Mutations in a minibinder against a Noviherbaspirillum SGNH esterase

The target is an SGNH hydrolase-type esterase domain-containing protein from Noviherbaspirillum sp. Root189.

Target sequence: MLVAAPAFAQASASYVQAENSIAAIDPKWAPSFAAFEQADKEKTPPPGGVLFVGSSSIRLWDGLETQFDALPVVVKRGFGGSRMEDCKTYLGRLVVPYKPRIVLVYAGDNDLAEGRTPEQVRQSFVDFVKGVHAKLPQTRIAYISIKPSPARKALLGKIQRANTLIKDYVASDNSLQFIDIFTPMLDVDGTPRKELFREDALHLNTTGYALWRSVISSYILR

Starting binder sequence: MKLLTSKEYDERLKLLKKEFKKNQKKIKTEKDLEKFIIKFWKDRGWGQPVDLMDYMFVFKKYLKR

Predicted structure:
């Protein structure tokens, strides 16, 4: 005997609520999301643009919105200190409202710095992809590889493993891209190129962003 | 609430580093560091530190457990 109707109705109601619900904002992120809301009020981005989400390297990329001449709509939604897991948790606020044709995400080094494993970073990205595609099945997603910063040299092995795991995941799906900024940021001896970083040896300077612009330009499709 | 430019971020980081050095003995935990940064913003009339988590990552390496 199957009691399908009550269980099925409950599952359907749960499913609808999950699809419509937006994750409650952890108070530490409230100022960042308030800033995004204000930016949207001042200039609402048209749908179908190129969206950059992620942590400090996205957040601190001054002028990103205008650095790609062929791209009339570029949206920047970086929040400093965030993890790939946070991008996954908040994708309903970070991605879905903008209906982008492509999302570029940079996150994962903060996850590793907090003690999460490369496998957990990969899983957070997989869950981000699934969550975005559940709402926006046509949106392409590009992972920007985790950079090799001098300040986080001790994590270099874990960074390389996380990049490898995500590259492998991406390889079999034409809607996904892996953008390798890691390799060109190394010197010939395999150490991080210090001249790409600010005095904190963690965040990019203008030379570092020029490199990122050049590499990312070669991957962005119309 | 508007985000700081990268230059403004760096300017505040320089000021924060100076004050951190003066208070380093008192700042032992991540909770201490969080409270310190929030207070530093409040004392200067800067509202909430939108980039709090980034600033915390800069100083976490100096904390003793």

All structures and binding effects described here are model predictions, and experiments might show something different.

Trial 1. Mutating V to I at position 58, in the binder's third helix, gives a better predicted binder than the starting design. Neither side chain makes a lasting contact with the target, so the interface does not explain the gain. The extra methylene group may improve packing within the binder itself. The variant with I58 becomes the current lead.

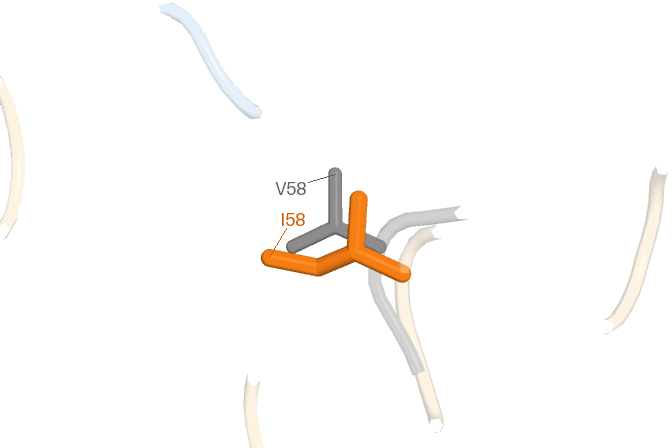
V to I at position 58, with the old side chain in gray and the new in orange; target residues are blue in the close-ups, but none is near enough to appear here. Only one of the repeated predictions is pictured each time, with dashes for its possible hydrogen bonds; only those that persist from model to model count as bonds in the text.

Trial 2. With D to S at position 54, also in the third helix, computed binding goes down. The aspartate lies against target G80 and hydrogen bonds to target S56 and the backbone of G81. Serine keeps only the G80 contact, and elsewhere binder D10 stops resting against target R198. Which of these changes matters is unclear, and D54 is retained.

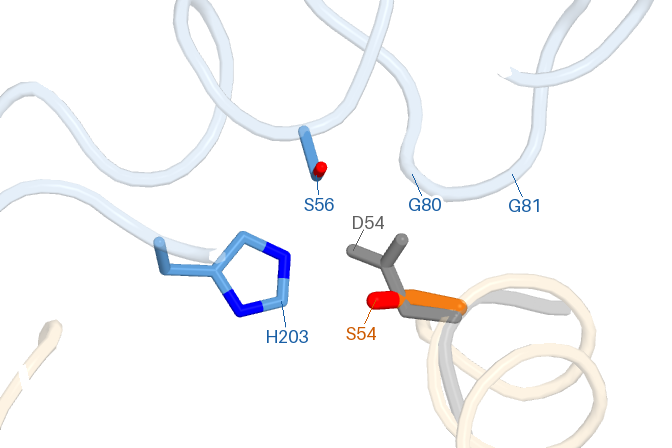
D to S at position 54, with target S56, G80, G81 and H203.

Trial 3. Changing L to E at position 3, in the binder's N-terminal loop, leaves the score essentially level with the current lead. Leucine touches target A35 and R59, whereas glutamate gives up A35, stays against R59 and forms a salt bridge with it. The new charge pair may simply offset the lost nonpolar contact. The current lead keeps L3.

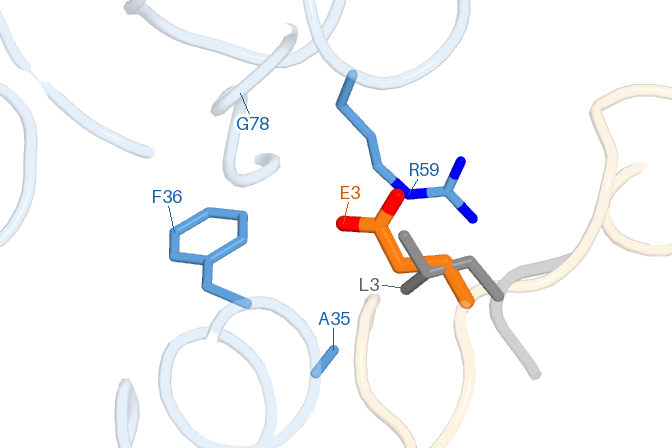
L to E at position 3, with target A35, F36, R59 and G78.

Trial 4. The mutation D to F at position 10, in the first helix, is expected to enhance affinity. Aspartate rests against target R198 and forms a salt bridge with it. Phenylalanine cannot make that bridge, but it keeps the R198 contact and also reaches target L60 and H203. A flat aromatic ring can lie against leucine, histidine and arginine alike, which probably makes it worth more here than the charge pair. Elsewhere, binder S6 adds a hydrogen bond to target D62, the backbone of binder V50 gains one to target S32, and binder D54 loses its bond to target S56. F10 joins I58 in the current lead.

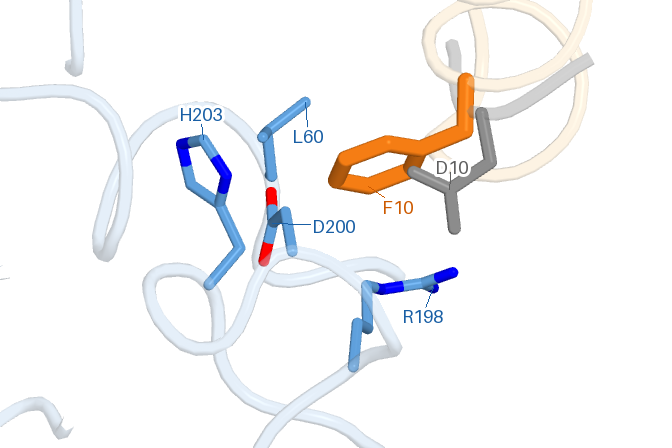
D to F at position 10, with target L60, R198, D200 and H203.

Trial 5. Replacing S with W at position 6, in the first helix, causes a large predicted loss. Serine touches target L60, hydrogen bonds to target D62 and R198, and makes a further bond to D62 through its backbone. Tryptophan keeps the backbone bond, leans on all three residues and hydrogen bonds to the backbone of target L204, but it loses both bonds of the serine hydroxyl. The site appears to suit a small polar group between two charged residues, and added bulk does not compensate. S6 stays.

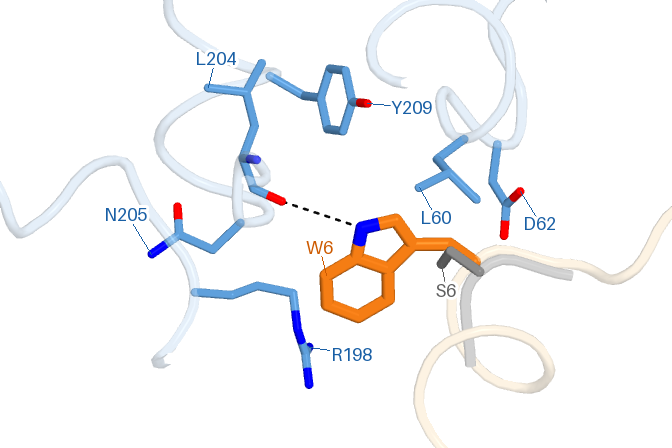
S to W at position 6, with target L60, D62, R198, L204, N205 and Y209.

Trial 6. The variant with D to G at position 51, in the loop before the third helix, is far inferior by the score. Aspartate forms a salt bridge with target R59. With glycine, the binder can no longer be placed reliably on the target, so its contacts cannot be described. Loss of the charge pair is a likely cause, although a more flexible loop could also contribute. D51 is kept.

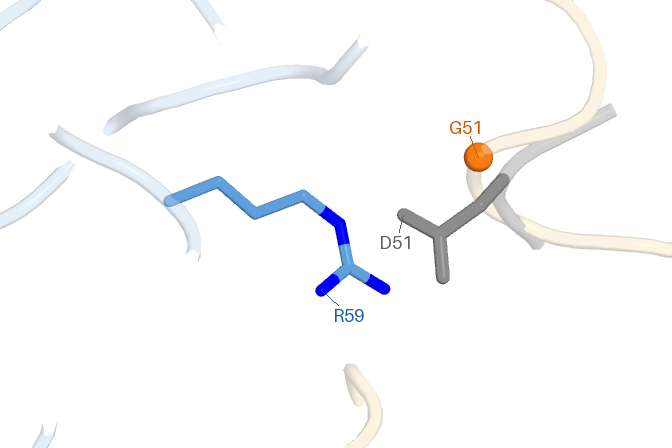
D to G at position 51, with target R59.

Trial 7. Substituting N for K at position 60, in the third helix, is expected to reduce affinity. The long lysine side chain lies along target E114 and forms a salt bridge with it. Asparagine, shorter and uncharged, has no persistent partner on the target. This suggests that both reach and positive charge are useful here, and the current lead retains K60.

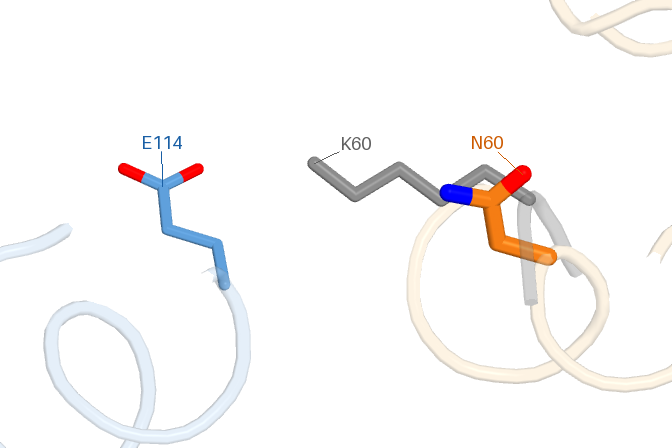
K to N at position 60, with target E114.

Trial 8. Changing M to L at position 53, in the third helix, makes a much poorer predicted binder. Both side chains sit against target K28 and W29, so the local contacts do not account for the drop. Farther along the helix, binder K60 loses its salt bridge with target E114. One possibility is that branched leucine fits less easily than flexible methionine and nudges the helix out of position. The mutation is discarded.

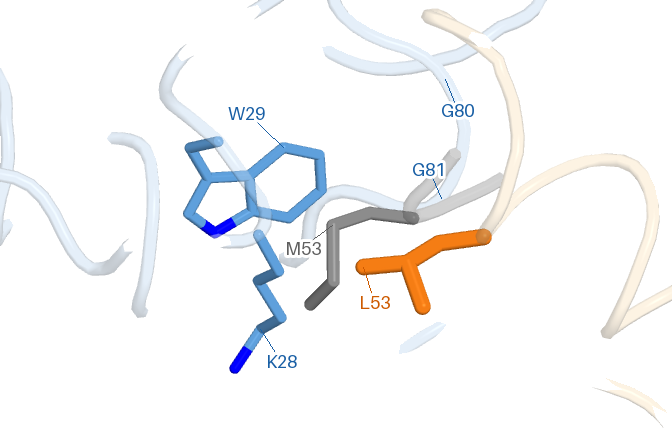
M to L at position 53, with target K28, W29, G80 and G81.

Trial 9. Computed binding falls sharply with I in place of D at position 54. In the current lead, the aspartate rests on target G80, shares a backbone-to-backbone hydrogen bond with it and also bonds to the backbone of target G81. The isoleucine variant has no dependable bound arrangement. Because glycines lack side chains, the binder can come very close to this target loop, and a branched nonpolar group probably obstructs that approach. D54 remains.

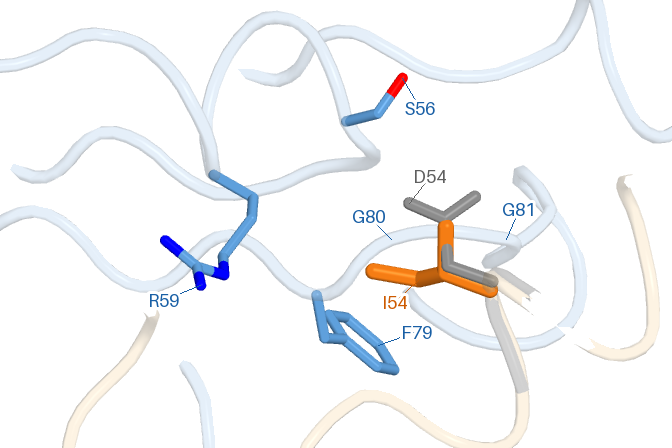
D to I at position 54, with the variant overlaid on the current lead's pose and target S56, R59, F79, G80 and G81 drawn.

Trial 10. The mutation D to G at position 54 leaves predicted binding about unchanged. Glycine preserves the backbone-to-backbone hydrogen bond with target G80, while the side-chain contact with G80 and the bond to target G81 disappear. The aspartate side chain therefore seems dispensable in this design, provided the two backbones can still meet. That does not explain the loss with serine, which was tested on an earlier lead where D54 also bonded to target S56. With no gain, the current lead keeps D54.

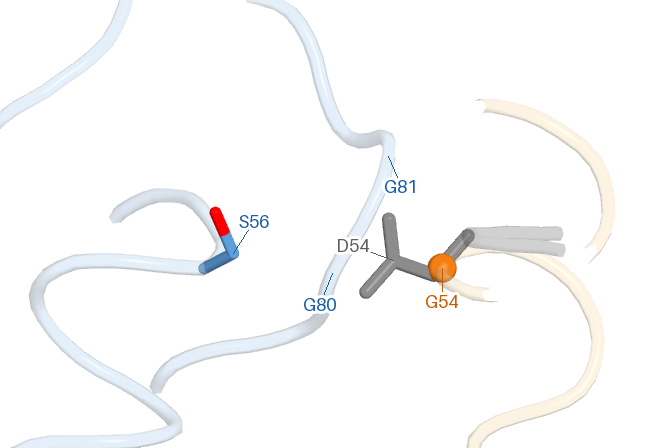
D to G at position 54, with target S56, G80 and G81.

Trial 11. The variant carrying V to T at position 50, in the loop before the third helix, is inferior by the score. Valine touches target P31 and hydrogen bonds through its backbone to target S32. Threonine keeps the bond but loses the proline contact. The two side chains are similar in shape, so exchanging a methyl for a hydroxyl probably makes a poorer match for the nonpolar proline ring. V50 is retained.

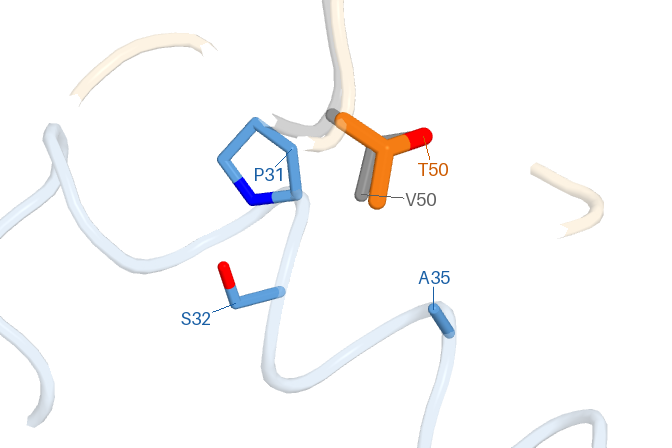
V to T at position 50, with target P31, S32 and A35.

Trial 12. A large predicted loss follows from F to M at position 10. Phenylalanine contacts target L60, R198 and H203, whereas methionine keeps only R198 and touches target D200 instead. Binder Y9 picks up a contact with H203, evidently without making up the difference. Together with trial 4, this suggests that the site favors a broad, rigid ring, and that nonpolar character alone is insufficient. F10 stays.

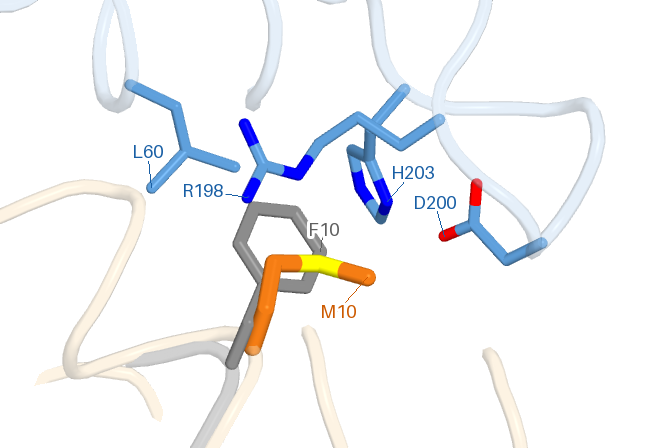
F to M at position 10, with target L60, R198, D200 and H203.

Trial 13. Mutating D to Y at position 54 is expected to reduce affinity greatly. The aspartate's close fit against target G80 and G81 gives way to a complex whose geometry is too uncertain to interpret. Tyrosine can hydrogen bond, but its hydroxyl sits at the far end of a large ring. As with isoleucine, the likely problem is too little room beside the target's backbone. The current lead is unchanged.

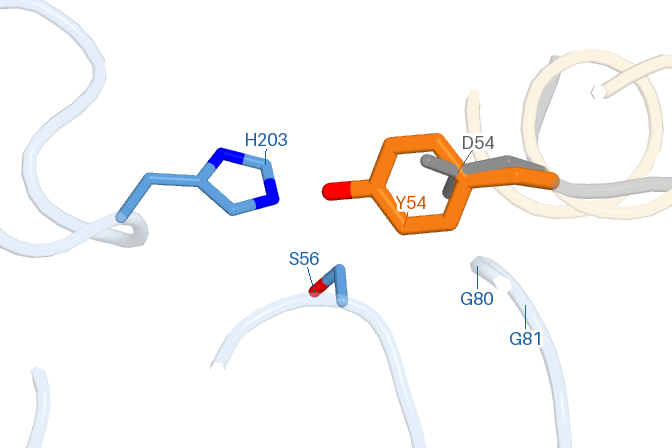
D to Y at position 54, with the variant overlaid on the current lead's pose and target S56, G80, G81 and H203 drawn.

Trial 14. With K to Y at position 2, in the N-terminal loop, the design is a poorer predicted binder. Lysine only grazes target E42, and tyrosine finds no consistent contact. Neighboring binder M1 also loses its contact with target P31. The loss may reflect a weaker attraction to the glutamate, a shift of the N terminus, or both. K2 is kept.

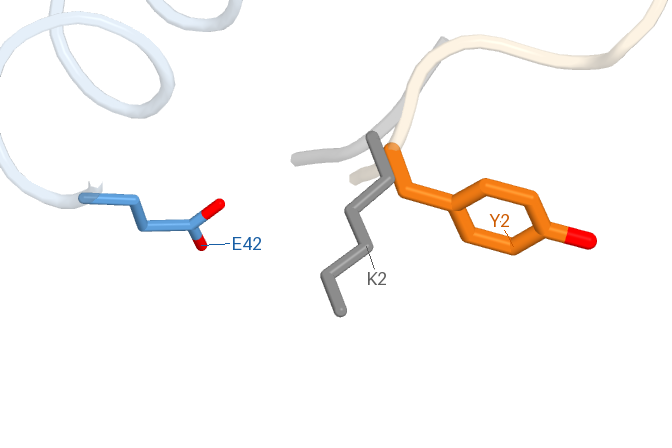
K to Y at position 2, with target E42.

Trial 15. Changing L to Q at position 4, in the same loop, sends computed binding steeply down. Both residues make the same backbone hydrogen bond to target R59, so the contacts offer no explanation. Leucine may help hold the loop against the rest of the binder, a role that polar glutamine would fill less well. L4 remains.

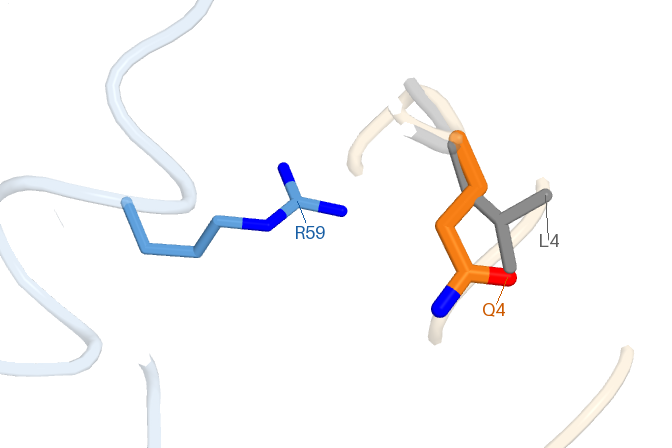
L to Q at position 4, with target R59.

Trial 16. The variant with D to L at position 54 is far inferior by the score. Where aspartate hydrogen bonds with target G80 and G81, leucine leaves the binder without a well-defined position on the target. Leucine resembles aspartate in branching but is bulkier and cannot hydrogen bond through its side chain. Since glycine is tolerated and isoleucine, tyrosine and leucine are not, crowding against the polar target backbone is a more plausible cause than loss of charge. D54 is again retained.

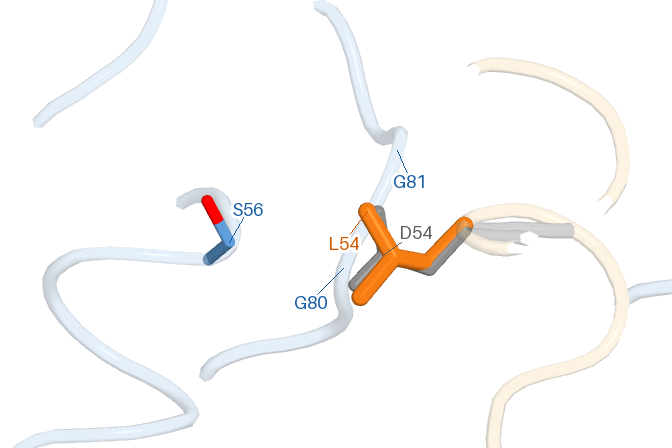
D to L at position 54, with the variant overlaid on the current lead's pose and target S56, G80 and G81 drawn.

Trial 17. Replacing F with Y at position 57, in the third helix, brings a predicted loss. Phenylalanine lies against target N110, A113 and E114. Tyrosine keeps N110, touches target G81 in place of A113 and hydrogen bonds to E114, while binder K60 loses its salt bridge with that same glutamate. The added hydroxyl may displace the ring and compete with the lysine, so that the new bond costs more than it provides. F57 stays.

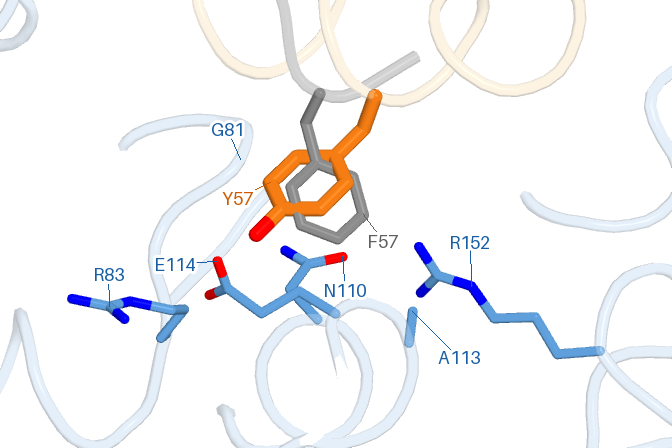
F to Y at position 57, with target G81, R83, N110, A113, E114 and R152.

Trial 18. With M to G at position 53, computed binding goes up. Methionine's contacts with target K28 and W29 are replaced by a backbone-to-backbone hydrogen bond with K28, and neighboring binder L52 now rests on target P31. Removing the side chain probably lets this part of the helix settle closer to the target. A shortage of space would also fit the large loss with leucine in trial 8. G53 is carried into the current lead.

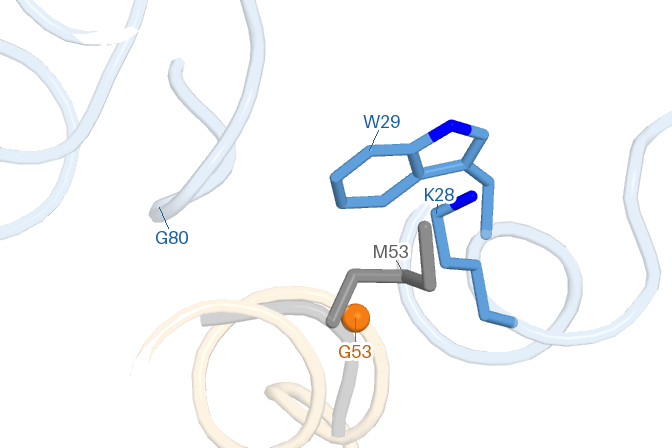
M to G at position 53, with target K28, W29 and G80.

The best design overall is that of trial 18, which combines V to I at position 58, D to F at position 10 and M to G at position 53. It is a far better predicted binder than the starting design, and its interface is modelled with confidence.

Final binder sequence: MKLLTSKEYFERLKLLKKEFKKNQKKIKTEKDLEKFIIKFWKDRGWGQPVDLGDYMFIFKKYLKR

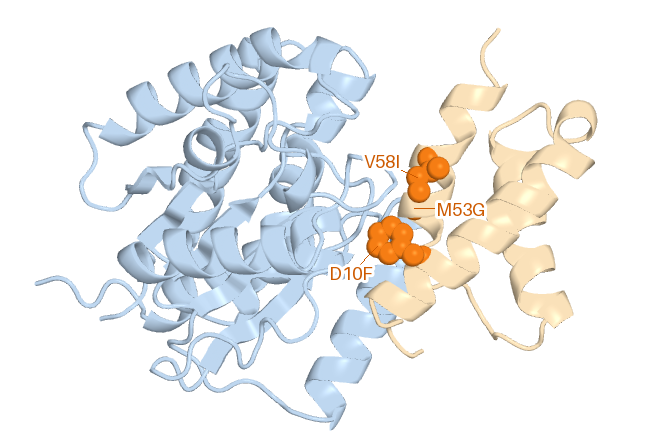
The whole final complex, with the target in pale blue, the binder in pale orange and the side chains that differ from the start as orange spheres.

Against this target, the predictions favor an aromatic ring at binder position 10, spanning target L60, R198 and H203, and a small hydroxyl at position 6, bonding to target D62 and R198. They favor an acidic residue at position 51 opposite target R59, a long basic one at position 60 opposite target E114, and phenylalanine over tyrosine at position 57 beside target N110 and E114. Near the target helix bearing P31 and A35, nonpolar side chains at positions 50 and 52 supply contact, while position 3 accepts leucine or glutamate. L4, I58 and K2 are also preferred, although their side chains make little or no direct contact.

Where the two backbones meet, the predictions favor leaving room: glycine at position 53 against target K28, and aspartate or glycine at position 54 against target G80. The main things to avoid are bulky side chains at positions 6 and 54, leucine at 53, methionine at 10, glutamine at 4, and changes that break the salt bridges from binder D51 and K60.